A phenylalanine offers its aromatic ring from a loop of the target, a cupin type-2 domain-containing protein. Other loop residues complete the site, among them a histidine, several acidic side chains and a hydrophobic stretch of valine, isoleucine, leucine and proline.

Target sequence: MSTSATISIVSPAQFDQGTAQTPGCERRAAIAPELNIASAIWGGLFEVGPGSQTGVHHHGEQETIAYVLSGICEIRWGERGETVAKARTGDFIHVPAFLLHMEINPSKQEPFRWVVVRSTATPVVINLPDDAWPTLAVRS

Starting minibinder, 64 residues: SLKEYYKLVYIDVNGEEHEKEFDTFKEIVEFLKELFKELRENGFTSDELAEQPFDISKVWREEQ

Co-folded model of the target and the binder:
Amino acid sequence: MSTSATISIVSPAQFDQGTAQTPGCERRAAIAPELNIASAIWGGLFEVGPGSQTGVHHHGEQETIAYVLSGICEIRWGERGETVAKARTGDFIHVPAFLLHMEINPSKQEPFRWVVVRSTATPVVINLPDDAWPTLAVRS
Amino acid sequence: SLKEYYKLVYIDVNGEEHEKEFDTFKEIVEFLKELFKELRENGFTSDELAEQPFDISKVWREEQ
Repeated sequence: MSTSATISIVSPAQFDQGTAQTPGCERRAAIAPELNIASAIWGGLFEVGPGSQTGVHHHGEQETIAYVLSGICEIRWGERGETVAKARTGDFIHVPAFLLHMEINPSKQEPFRWVVVRSTATPVVINLPDDAWPTLAVRS
Repeated sequence: SLKEYYKLVYIDVNGEEHEKEFDTFKEIVEFLKELFKELRENGFTSDELAEQPFDISKVWREEQ
């Protein structure tokens, strides 16, 4: 139970098996309770495969910071997904609490990968129905 | 003709399951903001909030 404070170094082979919330997207935990690391925050990797996308979702009270490792991600938000931006290798992204958004990989050849940090230890994903934004109701 | 509504299934502070229908996603988000606030005020931790069901689905009804 009680332990001295220590630094945890988690290699890719140790990452959790993945928490695929949407087909074609994979989230692998690195700093999380399931790896027996006590932390107020969550850390891991997120990958969106070629031609894949998330659904429209938000994370409740959790804020998210991401750093793009490779690829390009199109991010959409706004009441109907009308606001669009692209994030590229080297970009930081901040997603506020409760903000509805969607991530799309516009590449048919390369995955999009980023480091993800969430402000609480256990990820919250609250999905809307698959065709929540009719002009963007593309199956993920 | 049928009109599309959105149904949220959630658990209240007393552990009771409810369904609520909304016209828009904005209304759902605003409701969830208040629900999370209420849950926190009643001692729910962030981990307990992460375990709560928040199922959102479509419902169609005849337009009146």

All structures and outcomes here are computed, and no experiment backs the predictions of binding. At the start, the binder's first helix lies across target Phe98, Leu100 and Ile126, its second helix meets Thr120 and Thr122, and its third strand follows Ile126, Leu128 and Pro129. Salt bridges join binder Arg40 to target Glu61 and binder Lys58 to target Asp131. Each trial mutates the current lead, the best design so far, and is compared with it.

## Trial 1: Positions 9 and 58

With Val9→Ile and Lys58→Arg, the design comes out behind in the prediction. Position 9 has no steady target contact in either form. Arginine keeps the salt bridge to target Asp131 and adds a hydrogen bond to its backbone, but gives up lysine's contact with Pro129, which may be the cost.

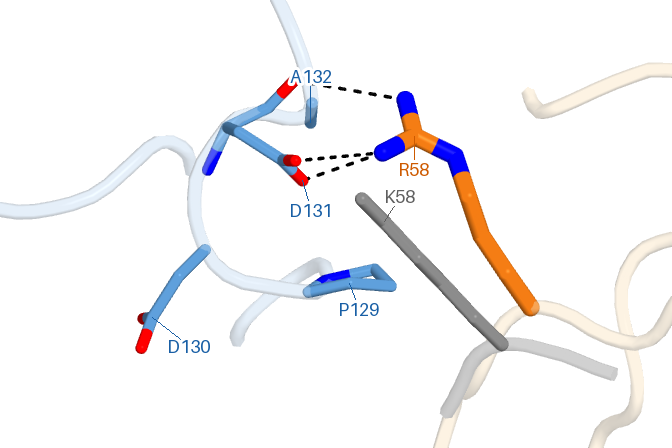
Lys58→Arg, with the old side chain in gray, the new one in orange, and target residues including Pro129 and Asp131 in blue. These views use one predicted model apiece and draw its polar contacts as dashes; the text follows the consensus of the predictions, so the two can differ.

## Trial 2: Positions 25 and 46

Phe25→Pro and Ser46→Asp give a design predicted to bind more tightly, and both are carried forward. Proline retains contact with target Leu128 but leaves Pro129 and Ala132, while binder Tyr6 now reaches Pro129. Asp46 stays against target Thr120 and adds packing and a backbone hydrogen bond with Ala121. These gains may outweigh its closeness to the like-charged Glu61, though neither mutation is tested alone.

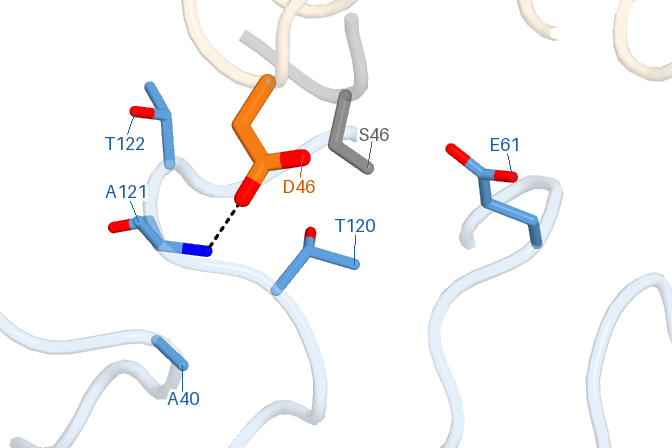
Ser46→Asp beside target Glu61, Thr120 and Ala121.

## Trial 3: Positions 32 and 49

Leu32→Asp and Leu49→Asn make binding less likely, by the model. In the first helix, Asp32 trades hydrophobic contact with target Ile126 for a hydrogen bond to His58. In the second, Asn49 loses a faint contact with target Glu61. The binder also lets go of target Ala121, and its Ile56 leaves Leu128, so the new bond probably fails to repay the lost packing.

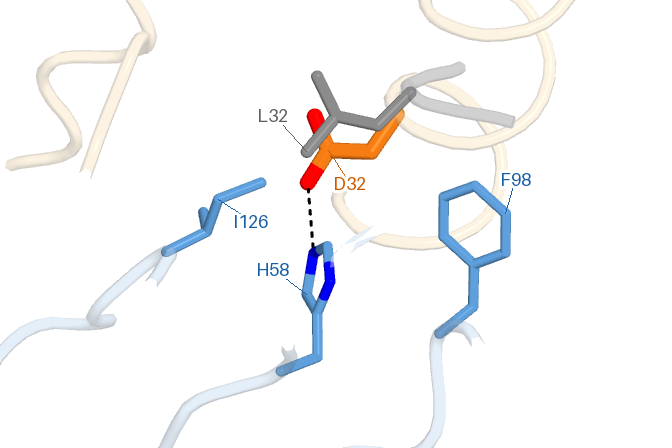
Leu32→Asp among target His58, Phe98 and Ile126.

## Trial 4: Positions 6 and 40

Tyr6→Leu with Arg40→Tyr comes out far behind in the prediction, and the binder can no longer be placed with confidence. In the current lead, Tyr6 rests on target Pro129 and Arg40 pairs with target Glu61. A neutral tyrosine cannot form that salt bridge, but either mutation could be responsible.

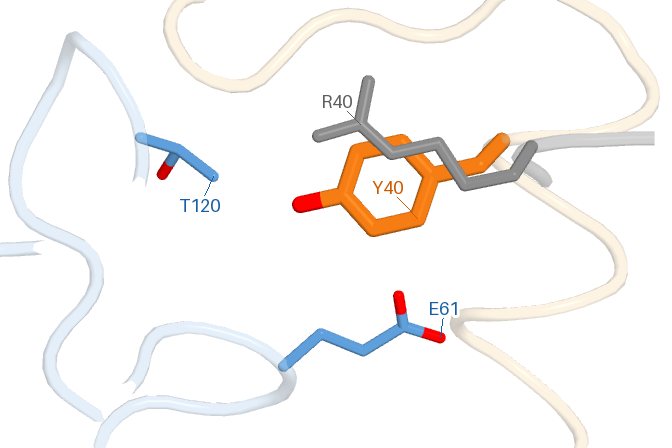
Arg40→Tyr with target Glu61 and Thr120.

## Trial 5: Positions 29 and 36

After Val29→Tyr and Phe36→Ala, predicted binding is much weaker, and no reliable arrangement of the complex emerges. Both sit in the first helix, where Val29 meets target Leu100 and Phe36 spans Gly60, Glu61, Phe98 and Ile126. Alanine would leave much of that surface uncovered, while tyrosine may crowd the space that valine fills.

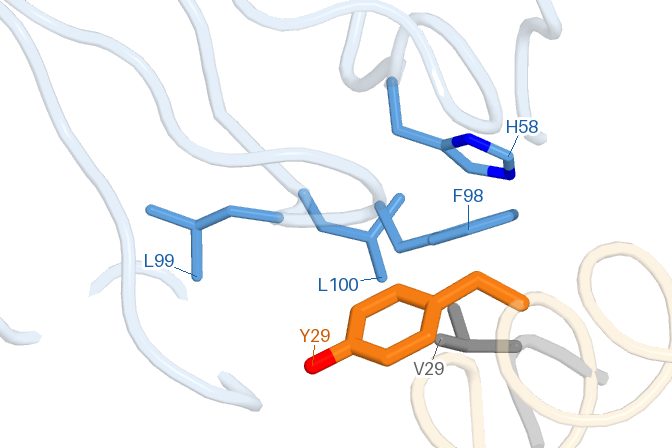
Val29→Tyr with target Phe98 and Leu100.

## Trial 6: Positions 33 and 56

A design carrying Lys33→Glu and Ile56→Met is far less likely to bind, by the model. In the current lead, Lys33 lies against target Phe98, and Ile56 against Leu128 and Pro129. A shorter, negative side chain may suit the aromatic ring poorly, and flexible methionine may fit less snugly, but the mutant's placement is too uncertain to confirm either idea.

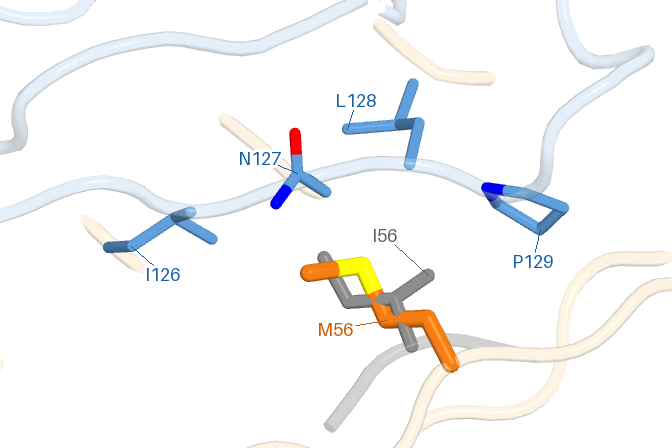
Ile56→Met with target Leu128 and Pro129.

## Trial 7: Positions 46, 56 and 58

Together, Asp46→Thr, Ile56→Tyr and Lys58→Arg put the design far behind in the prediction, without a dependable binding geometry. The replaced residues engage target Thr120 and Ala121, Leu128 and Pro129, and Pro129 and Asp131, respectively. Tyrosine may be too bulky for isoleucine's place, although the three effects cannot be separated.

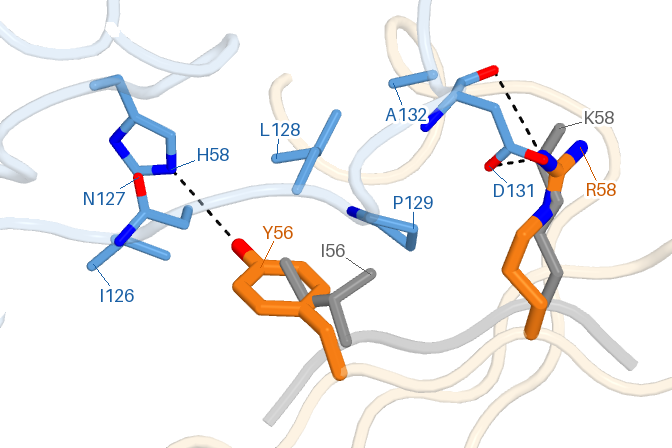
Ile56→Tyr and Lys58→Arg with target Leu128, Pro129 and Asp131.

## Trial 8: Positions 18, 53 and 58

His18→Tyr, Pro53→Gln and Lys58→Arg yield a design predicted to bind much more weakly. Position 18, in the second strand, and position 53, in a loop, have no steady target contact before or after. Arg58 again holds target Asp131 but loses Pro129, and binder Asp46 loses its packing against Ala121. These contacts hardly explain so large a drop; removing proline might loosen the loop before the third strand.

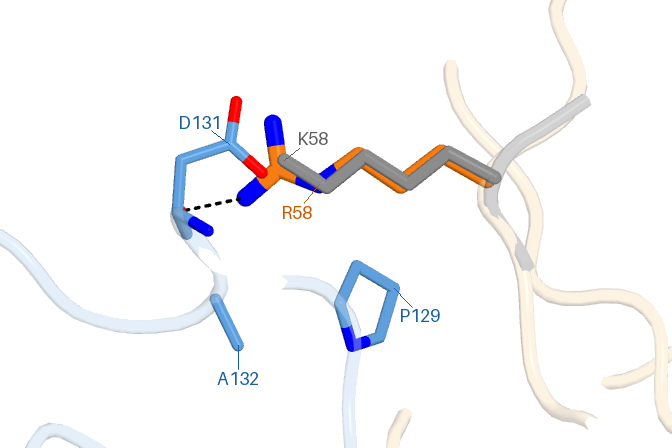
Lys58→Arg beside target Pro129, Asp131 and Ala132.

## Trial 9: Positions 40 and 49

With Arg40→Asp and Leu49→Met, the model finds binding far less likely. Asp40 loses the salt bridge to target Glu61, while methionine, like leucine, only grazes that residue. Binder Asp46 also parts from target Ala121. The charge reversal is the likelier cause, since it leaves an acidic target residue without its positive partner.

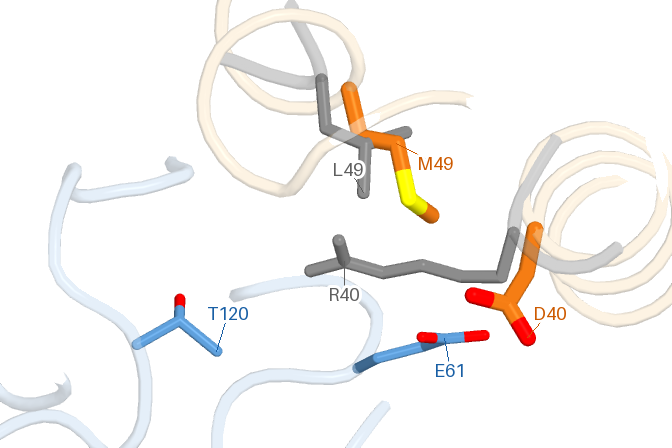
Arg40→Asp and Leu49→Met with target Glu61 and Thr120.

## Trial 10: Positions 25, 36 and 46

The combination of Pro25→Lys, Phe36→Met and Asp46→Leu falls far behind in the prediction. It removes the proline on target Leu128, the ring beside Phe98 and the aspartate bonded to the Ala121 backbone. Disturbing all three areas may be too much, but with no trustworthy docked structure, the new contacts are unknown.

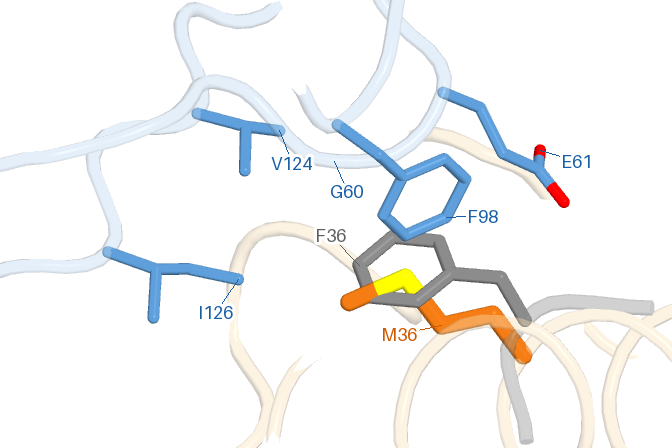
Phe36→Met with target Gly60, Glu61, Phe98 and Ile126.

## Trial 11: Positions 32 and 50

Leu32→Gln and Ala50→Leu come out ahead in the prediction, and both join the current lead. Gln32 exchanges contact with target Ile126 for a hydrogen bond to His58, as aspartate did, but brings no charge into these partly hydrophobic surroundings. Leu50 presents a larger side chain to target Thr122. Binder Val29 gains contact with Phe98 and binder Phe54 with Val124, while Asp46 draws away from target Glu61 and Ala121. Either mutation could account for the gain.

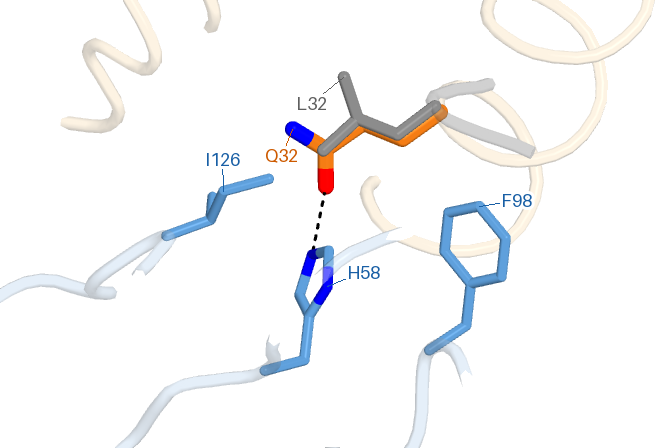
Leu32→Gln among target His58, Phe98 and Ile126.

## Trial 12: Positions 23, 36 and 47

Asp23→Glu, Phe36→Tyr and Asp47→Glu make the design more likely to bind, by the model, and all three are kept. Neither loop position 23 nor helix position 47 steadily contacts the target before or after. Tyr36 preserves the ring against target Glu61 and Phe98 and regains Gly60. Binder Ile56 recovers contact with Pro129, whereas Phe54 leaves target Val124 and Arg40 loses packing, though not its salt bridge, with Glu61. Tyrosine is a plausible contributor, but is not isolated.

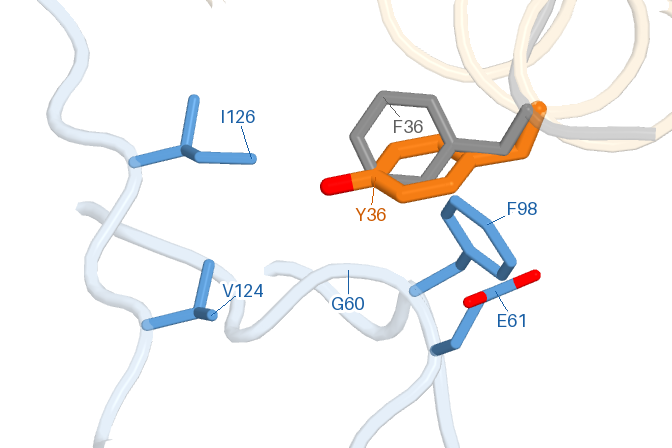
Phe36→Tyr beside target Gly60, Glu61 and Phe98.

## Trial 13: Positions 32 and 58

Gln32→Thr and Lys58→Val weaken predicted binding sharply. The shorter threonine only brushes target His58 and Phe98, making no hydrogen bond. Valine still meets target Pro129 but loses every interaction with Asp131. The removal of polar anchors at both positions probably explains the result.

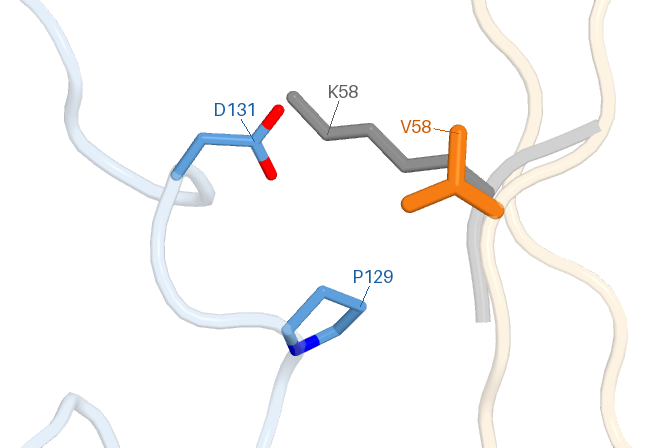
Lys58→Val with target Pro129 and Asp131.

## Trial 14: Positions 6, 32 and 57

With Tyr6→Ser, Gln32→Glu and Ser57→Arg, the design lands far behind in the prediction. In the first strand, serine loses both tyrosine's contact with target Pro129 and its hydrogen bond to the Ala132 backbone. Glu32 still bonds to target His58, and position 57 still only skims Pro129. Although binder Tyr36 gains contact with Ile126, the missing ring at 6 or the new charge at 32 may cost more.

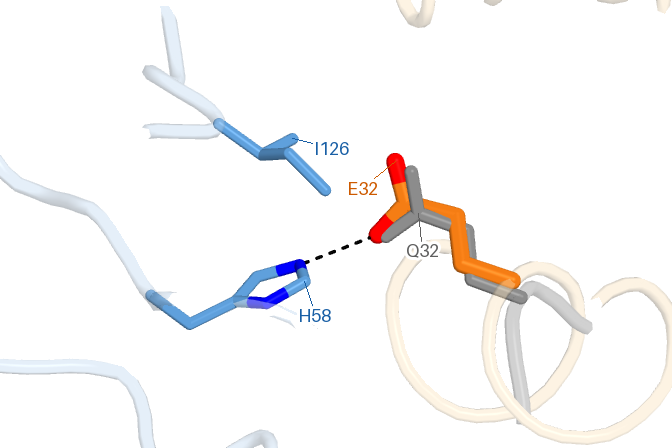
Gln32→Glu with target His58 and Ile126.

## Trial 15: Positions 33 and 46

Lys33→Arg and Asp46→Asn leave the design much less likely to bind, by the model. Arg33 remains against target Phe98, and Asn46 removes a like charge near Glu61 while lightly touching Thr120. Elsewhere, binder Arg40 gains packing with Glu61, and Lys58 loses its packing and backbone hydrogen bond with target Asp131. That distant loss may matter, as the local contacts do not explain the drop.

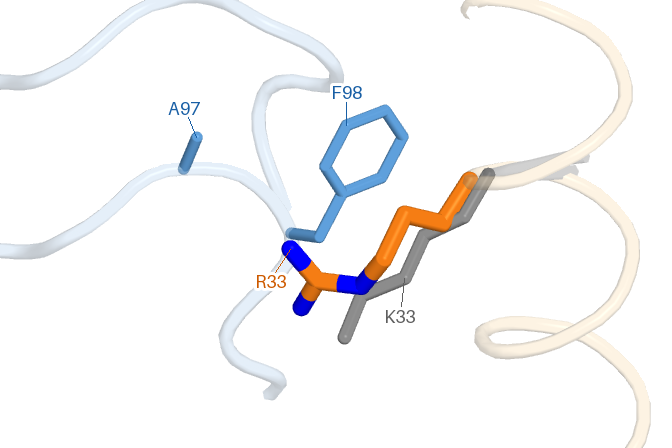
Lys33→Arg beside target Ala97 and Phe98.

## Trial 16: Positions 57 and 58

The design with Ser57→Glu and Lys58→Val is predicted to bind more weakly. Position 57 remains at the fringe of target Pro129. Val58 again keeps Pro129 and forfeits Asp131, suggesting that hydrophobic contact does only part of lysine's job.

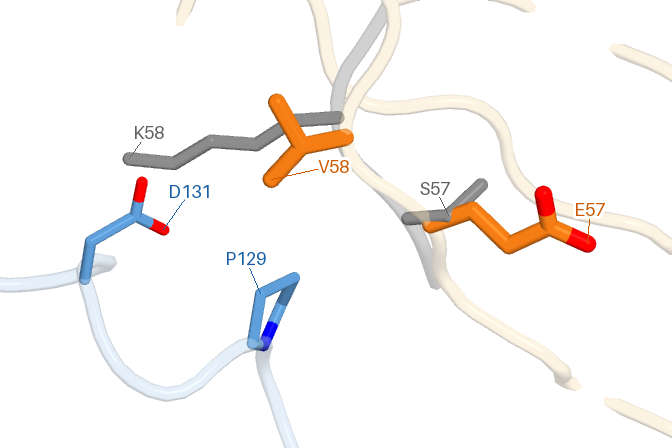
Ser57→Glu and Lys58→Val with target Pro129 and Asp131.

## Trial 17: Positions 6 and 58

Tyr6→Phe and Lys58→Glu come out behind in the prediction. Phenylalanine lies against target Pro129 and Ala132 but, lacking the hydroxyl, makes no hydrogen bond. Glu58 keeps contact with Pro129 and replaces the salt bridge to target Asp131 with a like-charge encounter. Both changes plausibly contribute.

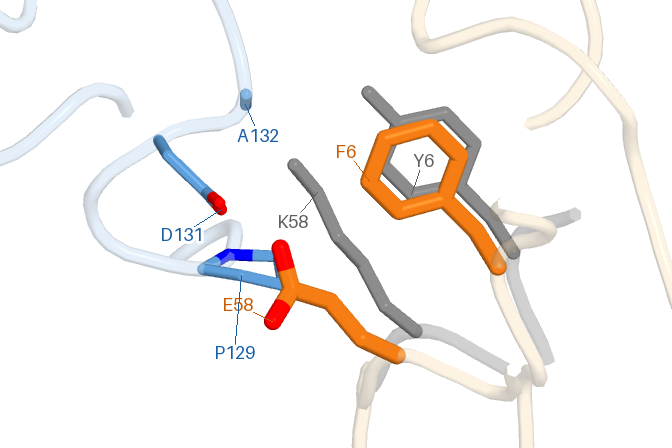
Tyr6→Phe and Lys58→Glu with target Pro129, Asp131 and Ala132.

## What the target favors

The best design is that of trial 12, which comes out far ahead of the start in the prediction and has a confidently modelled interface. It carries Asp23→Glu, Phe25→Pro, Leu32→Gln, Phe36→Tyr, Ser46→Asp, Asp47→Glu and Ala50→Leu.

Final sequence: SLKEYYKLVYIDVNGEEHEKEFETPKEIVEFQKELYKELRENGFTDEELLEQPFDISKVWREEQ

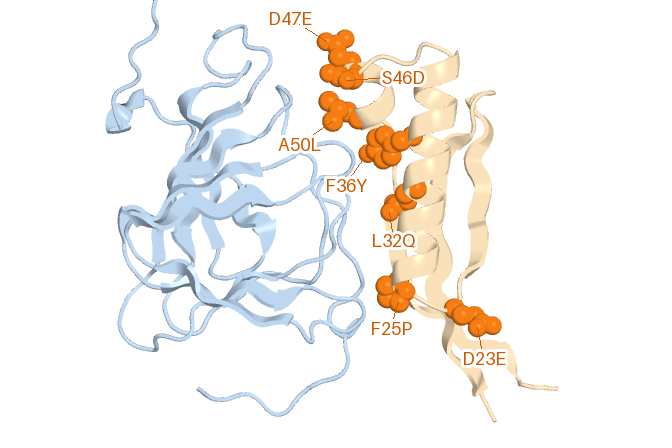
The final complex, with the target in pale blue, the binder in pale orange and side chains that differ from the start as orange spheres.

Because every trial combines mutations, preferences at single positions remain inferences. Along the binder's first helix, the predictions favor an aromatic ring at 36 against target Gly60, Glu61 and Phe98, and a neutral side chain at 32 long enough to hydrogen-bond to His58. Binder Val29 and Lys33 complete the cover of Phe98. Further nonpolar contact comes from binder Pro25, Phe54 and Ile56 along target Ile126, Leu128 and Pro129, and from Leu50 on target Thr122. Tyrosine at 6 supplies both a ring for Pro129 and a hydroxyl for the Ala132 backbone.

The predictions also favor positive partners for the target's acids: arginine at 40 for Glu61, and lysine at 58, the only residue tried there that both touches Pro129 and pairs with Asp131. Binder Lys26 bridges to target Glu79 as well, though no trial tests it. They disfavor designs that remove the charges at 40 or 58, drop the rings at 6 or 36, put acids at 32 or 33, or replace the branched side chains at 29 and 56 with longer ones. Even conservative lysine-to-arginine exchanges, at 33 or 58, appear only in designs predicted to bind more weakly.